# Designing a minibinder against a GNAT family acetyltransferase

The target is an acetyltransferase (GNAT) family protein from Bacillales.

Target sequence: MEQRVLNIEEIDLLESCLIELAAYHNKVSTHFNSIYPLKPYHETLNTMKKQMRESSGIVNGLLLDGEIIGFCKISFERKSGTLDYLYVNKKYRNRGYGRLLMDWAMKEFQRNDVEIIDLKIVAGNSADKMYKKYGFQPQLTVMSKIIE

Starting binder: SEFSVRLAKANGGIYYAEVEIESRSEAARAAAEALREIAKRLDPRKRYRVLIRVLRYNGKLWVSVMVEEE

In silico complex, binder last:
Amino acid sequence: MEQRVLNIEEIDLLESCLIELAAYHNKVSTHFNSIYPLKPYHETLNTMKKQMRESSGIVNGLLLDGEIIGFCKISFERKSGTLDYLYVNKKYRNRGYGRLLMDWAMKEFQRNDVEIIDLKIVAGNSADKMYKKYGFQPQLTVMSKIIE
Amino acid sequence: SEFSVRLAKANGGIYYAEVEIESRSEAARAAAEALREIAKRLDPRKRYRVLIRVLRYNGKLWVSVMVEEE
Repeated sequence: MEQRVLNIEEIDLLESCLIELAAYHNKVSTHFNSIYPLKPYHETLNTMKKQMRESSGIVNGLLLDGEIIGFCKISFERKSGTLDYLYVNKKYRNRGYGRLLMDWAMKEFQRNDVEIIDLKIVAGNSADKMYKKYGFQPQLTVMSKIIE
Repeated sequence: SEFSVRLAKANGGIYYAEVEIESRSEAARAAAEALREIAKRLDPRKRYRVLIRVLRYNGKLWVSVMVEEE
């Protein structure tokens, strides 16, 4: 298993991971079981590539036999950081890979002198316990109403 | 075919398609083409959850079809 920062040519490989994340979010969401993804995947992938070209986004990957089995995408704006995606393939969960990616992200934020880090958790997702261990706490709640 | 269907497969028996459309009046036909492409790959002995949506992003419309093994 190899851990390394991905290059732009590898970003399209993340599409299958993003599809798995959206399916998972639809299953675990308390109230919104059919709204993910919120945008087409090629738009999400193009945003990642743009941020990487601008040096405002970084994607770290876990690779096994040429397959991406996990990744973490972070982004920066001035002194603020965002943990945009944290993914581990279902077959490889509960083996410490989520912590491995989180540890990388925390070090990378520190290296960039970030003063606050934000992330969003789908309501109903149990990952909040891991984030609390890294010092994250609820800041605000986003509420949504779907209009017909 | 009338539409350019972007088809992808993900782990866990998930099939996904995106189709750019010009108006909502095309949505049913685009979804039908996407489903026909996905159906070629499904196992008839399995059950699937099907989710079809129209997405609006950056002034463009898309049909999104996700088919996941239950």

All structures and binding changes here are computed predictions, not laboratory observations.

## Mutant 1: I14Q

Ile14, on the binder's second strand, rests against Ile19 and Glu20 of a target helix. How does I14Q alter predicted recognition of the target?

Result: Predicted recognition worsens, so the starting design remains the reference, the best design so far. Gln14 keeps both neighbours and reaches target Ala23, but binder Asn11 loses its side-chain hydrogen bond to Glu20. A polar amide probably covers the greasy Ile19 less well than isoleucine does.

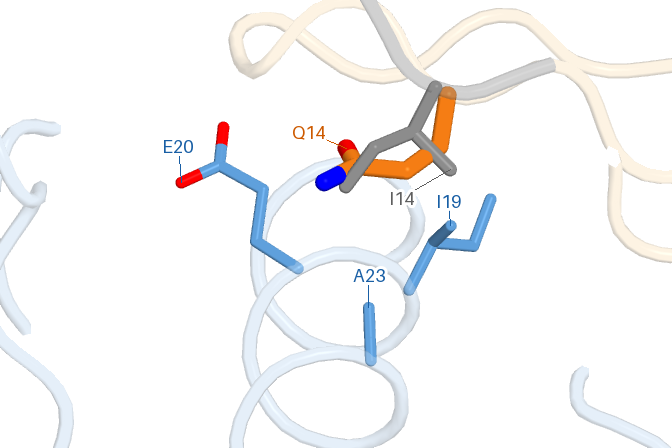
I14Q beside target Ile19, Glu20 and Ala23, with the old side chain gray, the new one orange and target residues blue. Here and below, any dashes link polar atoms that lie close in one sampled model; only those that persist from model to model count as bonds in the text.

## Mutant 2: I14M+L51Q+R53M

Alongside Ile14, two third-strand binder residues change. Leu51 touches target Ser34, while Arg53 lies against Ile35 and hydrogen-bonds to the loop backbone at Ser34, Ile35 and Pro37. In which direction do these mutations push predicted binding?

Result: Downward, and the reference stays. Met14 adds target Ala23 and Gln51 bonds to the Tyr36 backbone, but Met53 retains only the Ile35 contact. Losing the hydrogen-bond donor at 53 may contribute, though no mutation is isolated.

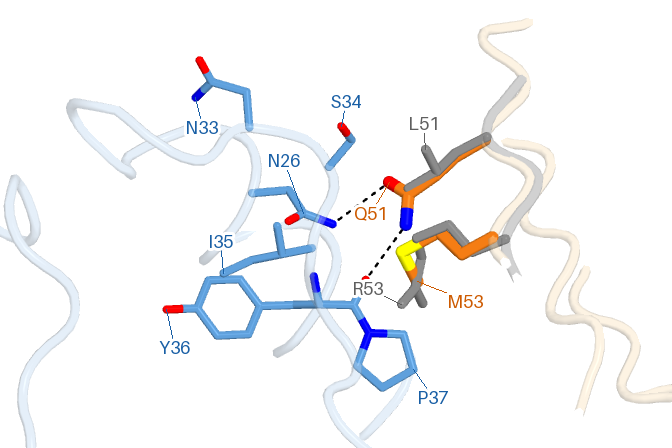
R53M and L51Q with target Asn26 and Asn33 through Pro37.

## Mutant 3: A10L+R49Y

Ala10, on the binder's first strand, nestles against target Ser16, Ile19 and Glu20. Binder Arg49 bonds to the target's Asn33 backbone. True or false: A10L+R49Y weakens predicted binding.

Result: True, and the mutant is dropped. It has no reliable placement on the target, so its contacts cannot be read. Leucine may be too bulky so close to the helix, or tyrosine may fail to replace arginine's hydrogen bond.

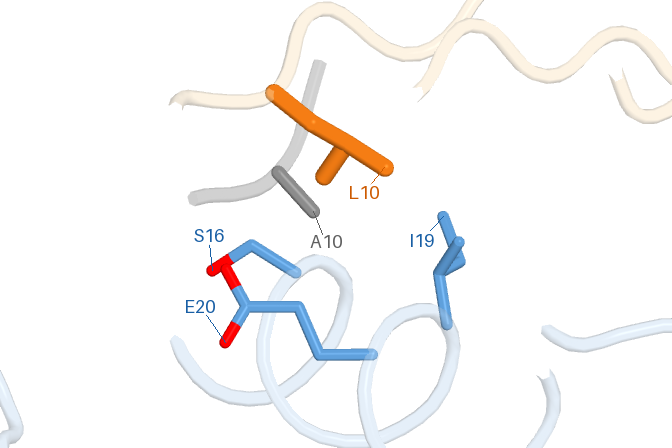
A10L with target Ser16, Ile19 and Glu20.

## Mutant 4: Y16L+Y57P

Binder Tyr16, on the second strand, meets target Ile19 and Tyr41. Binder Tyr57, on the third, covers Lys39, Pro40 and Glu43. Does Y16L+Y57P reduce predicted affinity?

Result: Yes, it reduces it, and the reference stands. The binding arrangement becomes uncertain. Both mutations remove broad aromatic surfaces, and proline, lacking a backbone NH, may also disturb the strand.

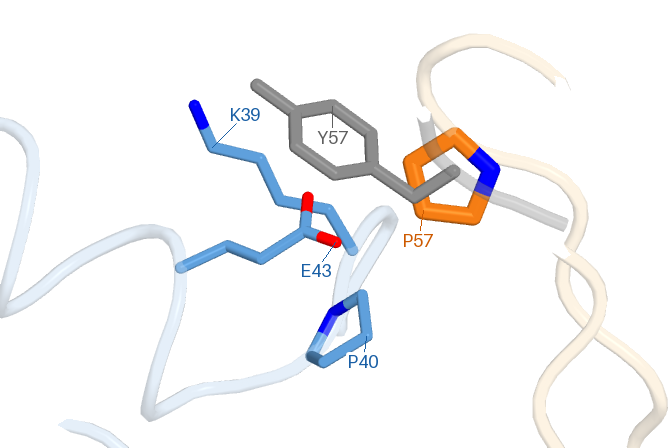
Y57P with target Lys39, Pro40 and Glu43.

## Mutant 5: S4A+A10G+N11G

Binder Ser4 has no lasting target contact. Ala10 sits against the target helix, and the neighbouring loop residue Asn11 hydrogen-bonds to target Glu20. How does this combination look for predicted binding?

Result: Unremarkable, with predicted binding about the same, so nothing is carried forward. Ala4 stays clear of the target, Gly10 only brushes Ser16 and Ile19, and Gly11 bonds to Ser16 through its backbone. These backbone bonds may offset the lost Glu20 contacts.

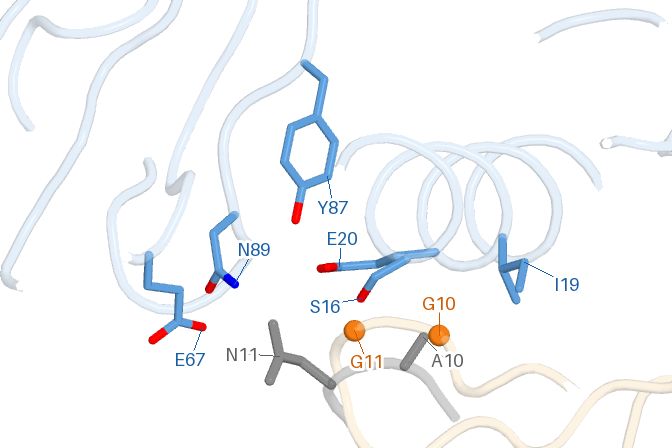
N11G and A10G with target Ser16, Ile19, Glu20, Glu67, Tyr87 and Asn89.

## Mutant 6: M66L

Met66, on the binder's fourth strand, leans on Ala23 in the target helix. How would M66L change the modelled interaction?

Result: It is predicted to weaken it, and the reference keeps methionine. Leu66 loses Ala23 and only grazes target Ile19, Asn26 and Tyr36, while binder Glu18 loses its packing against Tyr41. In this setting, the shorter, branched side chain seems to fit less snugly.

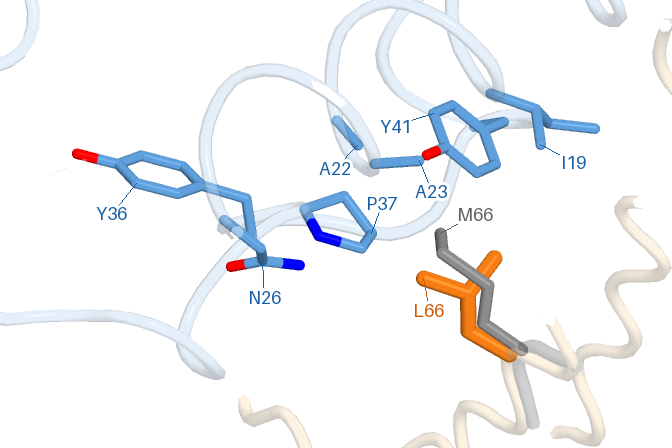
M66L with target Ile19, Ala22, Ala23, Asn26, Tyr36, Pro37 and Tyr41.

## Mutant 7: N11L+Y57V

Binder Asn11 bonds to target Glu20, and binder Tyr57 lies across Lys39, Pro40 and Glu43. How does N11L+Y57V alter predicted recognition?

Result: Predicted recognition worsens, and the reference is retained. No dependable complex emerges. Mutant 5 suggests that the Asn11 side chain is dispensable, and both replacements of Tyr57 accompany an uncertain complex. That casts suspicion on losing the ring, although leucine at 11 could be harmful too.

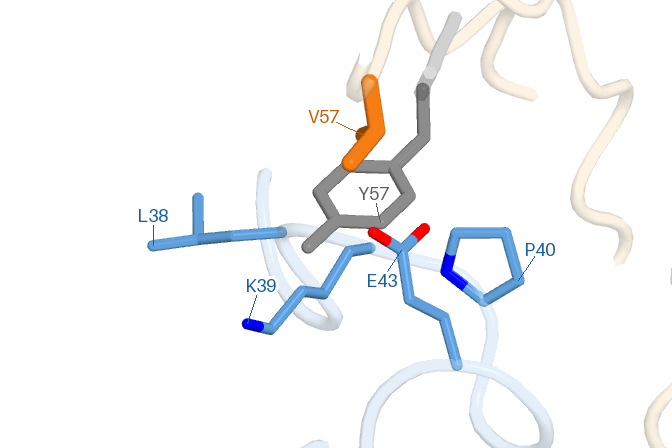
Y57V with target Leu38, Lys39, Pro40 and Glu43.

## Mutant 8: R6E+W62Y+S64T

Arg6, on the binder's first strand, forms a salt bridge with target Glu15. On the fourth strand, Trp62 contacts target Pro40 and His42, and Ser64 skims Pro37. In which direction do these mutations push predicted binding?

Result: Nowhere much; it stays put, as does the reference. Tyr62 keeps tryptophan's partners, while Glu6 and Thr64 make no persistent contact. The salt bridge appears expendable, and a smaller aromatic seems adequate at 62.

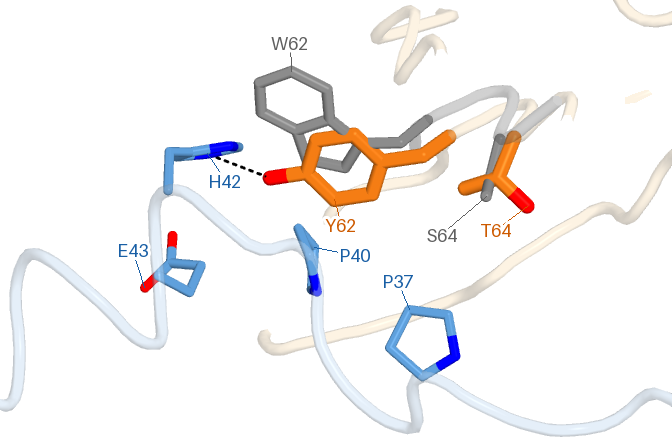
W62Y and S64T with target Pro37, Pro40, His42 and Glu43.

## Mutant 9: R53T+L55Y+S64L

All three binder positions face the target loop: Arg53 bonds to its backbone, Leu55 rests on Lys39 and Pro40, and Ser64 lightly touches Pro37. True or false: this combination weakens predicted binding.

Result: True, it becomes much weaker in the prediction and is discarded. Its position on the target is unresolved. Threonine may be too short to reach the backbone, and two enlarged side chains may crowd the loop, but their effects cannot be separated.

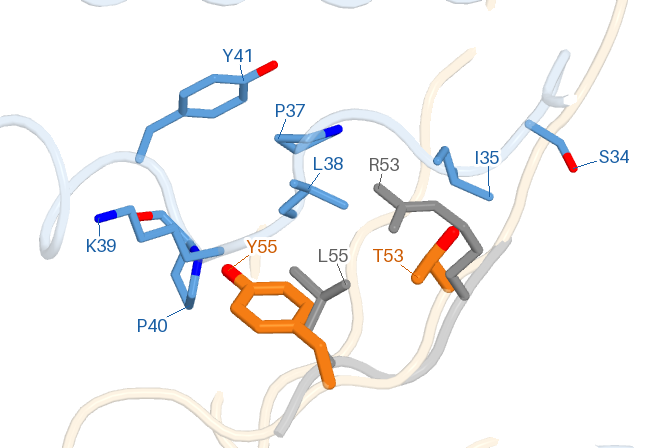
R53T and L55Y, laid onto the reference's pose, with target Ser34, Ile35 and Pro37 through Tyr41.

## Mutant 10: R47K+R53N

Arg47 sits in a binder loop without a stable target partner, whereas Arg53 bonds along the target's Ser34 to Pro37 stretch. Does R47K+R53N reduce predicted affinity?

Result: No, it leaves it about as is, and the reference is unchanged. Lys47 remains unengaged, and Asn53 keeps only the bond to the Ser34 backbone. Position 53 apparently needs neither a positive charge nor arginine's full network.

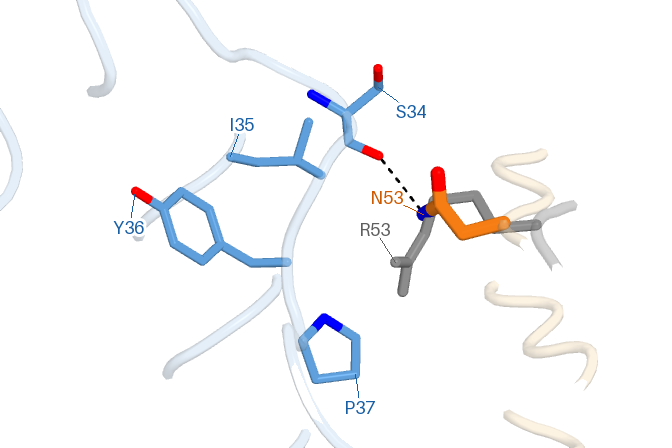
R53N with target Ser34, Ile35, Tyr36 and Pro37.

## Mutant 11: A8V

Ala8, on the binder's first strand, makes only glancing contact with target Glu15 and Ile19. How does A8V look for predicted binding?

Result: Unremarkable; predicted binding barely shifts, and alanine stays. Val8 presses more fully against both residues. Binder Asn11 gains bonds to target Ser16 and Tyr87 but loses its backbone bond to Glu20, and Ala10 also leaves Glu20. The gains and losses may cancel.

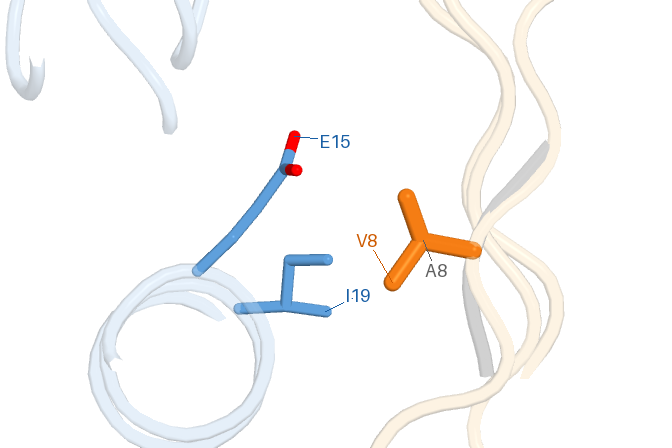
A8V with target Glu15 and Ile19.

## Mutant 12: I14E+E18I+R53Q

Binder Ile14 touches target Ile19 and Glu20, and Arg53 holds the target loop. Glu18, on the binder's second strand, contacts target Pro40 and Tyr41 and bonds to the Tyr41 backbone. How would these mutations change the modelled interaction?

Result: They are predicted to weaken it, so none is kept. Glu14 loses Ile19 and brings a negative charge near target Glu20. Ile18 touches only Pro40, and Gln53 keeps the Ile35 contact and the Pro37 bond. Charge repulsion and lost hydrogen bonds are both plausible causes.

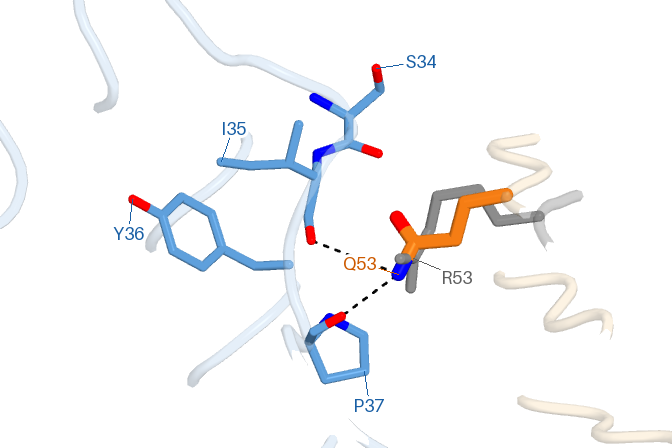
R53Q with target Ser34, Ile35, Tyr36 and Pro37.

## Mutant 13: A10I+R53Q

Binder Ala10 fits against target Ser16, Ile19 and Glu20, while Arg53 bonds to the target's loop backbone. How does A10I+R53Q alter predicted recognition?

Result: Predicted recognition worsens sharply, and the reference holds. The binder finds no convincing orientation. Mutant 12 still docks with Gln53, so Ile10 is the likelier cause. Together with mutant 3, this suggests little room at position 10.

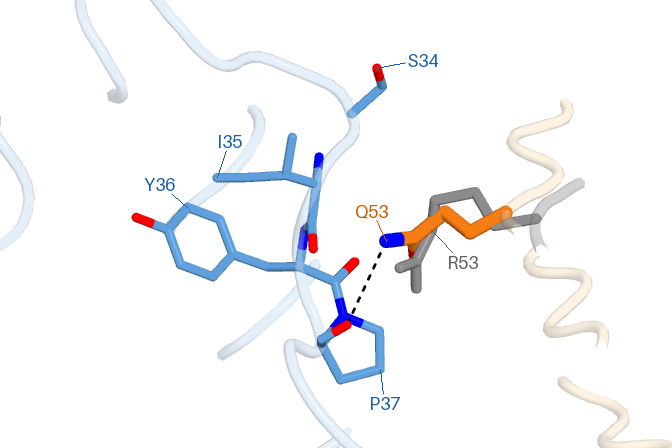
R53Q with target Ser34 through Pro37.

## Mutant 14: S64I

Ser64, on the binder's fourth strand, only just reaches target Pro37. In which direction does S64I push predicted binding?

Result: Upward, and this mutant becomes the reference. Ile64 settles against Pro37, and binder Tyr16 gains a bond to the target's Tyr41 backbone, although Ala10 and Asn11 give up some Glu20 contacts. Isoleucine suits a strand and probably covers the nonpolar proline ring better than serine or threonine. Leucine here, in mutant 9, cannot be judged apart from its companion mutations.

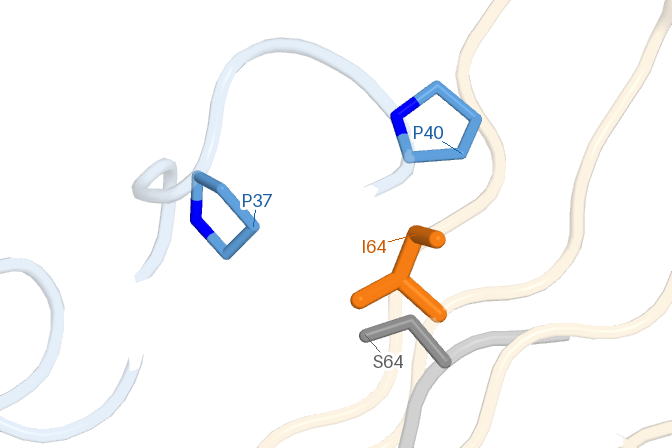
S64I with target Pro37 and Pro40.

## Mutant 15: E18F+L51M

In the new reference, binder Glu18 touches target Pro40 and His42 and hydrogen-bonds to His42 and the Tyr41 backbone. Binder Leu51 meets target Ser34. True or false: E18F+L51M weakens predicted binding.

Result: True, predicted binding falls steeply, and the S64I reference stays. No trustworthy binding mode remains. Like isoleucine in mutant 12, phenylalanine cannot accept glutamate's hydrogen bonds at the start of the target's Tyr41 helix. That may explain the loss, though Met51 could contribute.

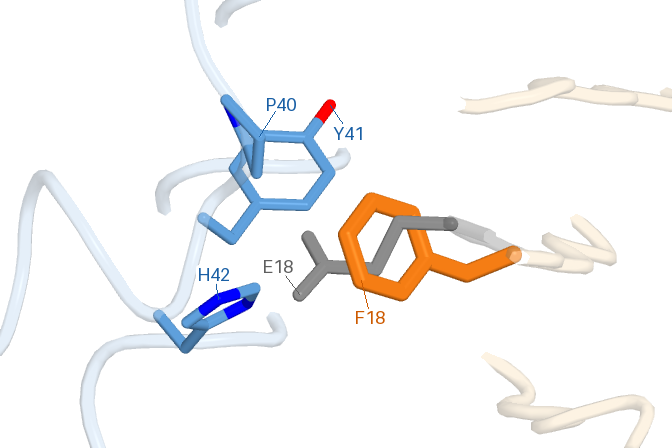
E18F with target Pro40, Tyr41 and His42.

## Mutant 16: A10G+R53H

Binder Ala10 now contacts target Ser16 and Ile19, and Arg53 still bonds to the backbone of Ser34, Ile35 and Pro37. Does A10G+R53H reduce predicted affinity?

Result: No, it raises it, and both mutations join S64I in the reference. His53 preserves arginine's contacts with a less flexible side chain. Gly10 hardly touches the helix, while binder Asn11 trades its Glu20 bond for side-chain and backbone bonds to Ser16. Glycine may let the loop settle closer, as in mutant 5, but neither mutation can be credited alone.

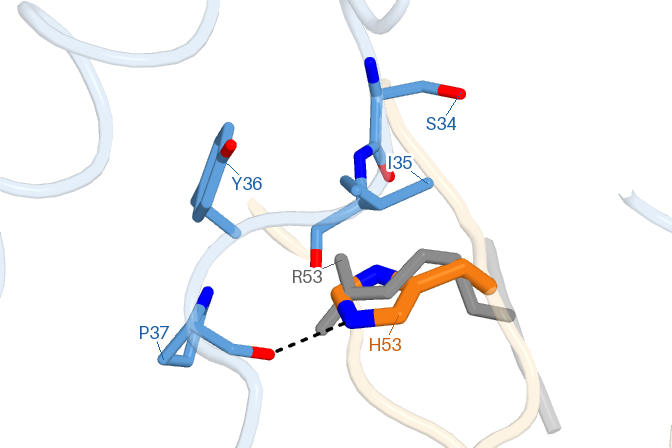
R53H with target Ser34, Ile35, Tyr36 and Pro37.

## Mutant 17: K9E+M66L+E68V

Lys9, on the binder's first strand, brushes target Ser16 and Ile19. On the fourth strand, Met66 contacts target Ile19 and Ala23, and Glu68 forms a salt bridge with Lys27. How does this combination look for predicted binding?

Result: Promising: predicted binding improves, and all three mutations are kept. Glu9 still only brushes the helix. Leu66 lightly touches target Ile19, Ala22, Asn26, Tyr36 and Pro37, and Val68 grazes Ala23 without the salt bridge. Elsewhere, binder Ile14, Glu18 and His53 gain packing against Glu20, His42 and Tyr36, respectively. The mutated residues' own contacts do not explain the gain, and since M66L alone is unfavourable in the starting design, context appears to matter.

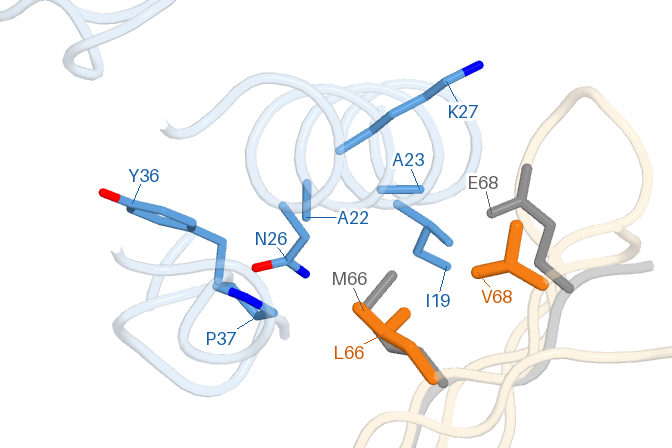
M66L and E68V with target Ile19, Ala22, Ala23, Asn26, Lys27, Tyr36 and Pro37.

## The final design and what the target wants

Mutant 17 is the best overall, carrying K9E+A10G+R53H+S64I+M66L+E68V. It is predicted to bind far better than the starting design, with a confidently modelled interface.

Final binder: SEFSVRLAEGNGGIYYAEVEIESRSEAARAAAEALREIAKRLDPRKRYRVLIHVLRYNGKLWVIVLVVEE

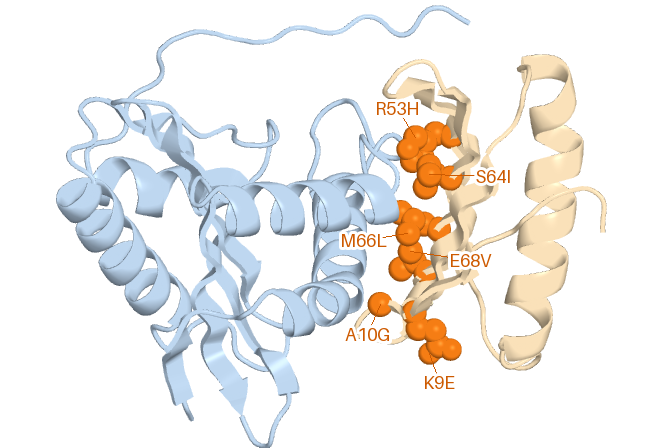
The whole final complex, with the target pale blue, the binder pale orange and side chains that differ from the start as orange spheres.

The predictions favor a binder sheet spanning the target's Glu15 to Ala23 helix and its Ser34 to Glu43 stretch. Against the helix, they favor isoleucine at binder position 14, Tyr16 bridging target Ile19 and Tyr41, and glycine or alanine at 10.

Along the target loop, they favor nonpolar cover for the prolines: Ile64 over Pro37 and Pro40, with Tyr57 and an aromatic at 62 around Pro40, and Leu55 alongside Lys39. Exposed target backbone appears to call for polar partners, namely a donor such as histidine at binder position 53 and an acceptor such as Glu18 near target Tyr41 and His42. The salt bridges from binder positions 6 and 68 seem optional.

The predictions disfavor a polar or acidic residue at 14, bulk at 10, a nonpolar residue at 18 and loss of the ring at 57. Apart from I14Q, these warnings come from combined mutations and remain inferences.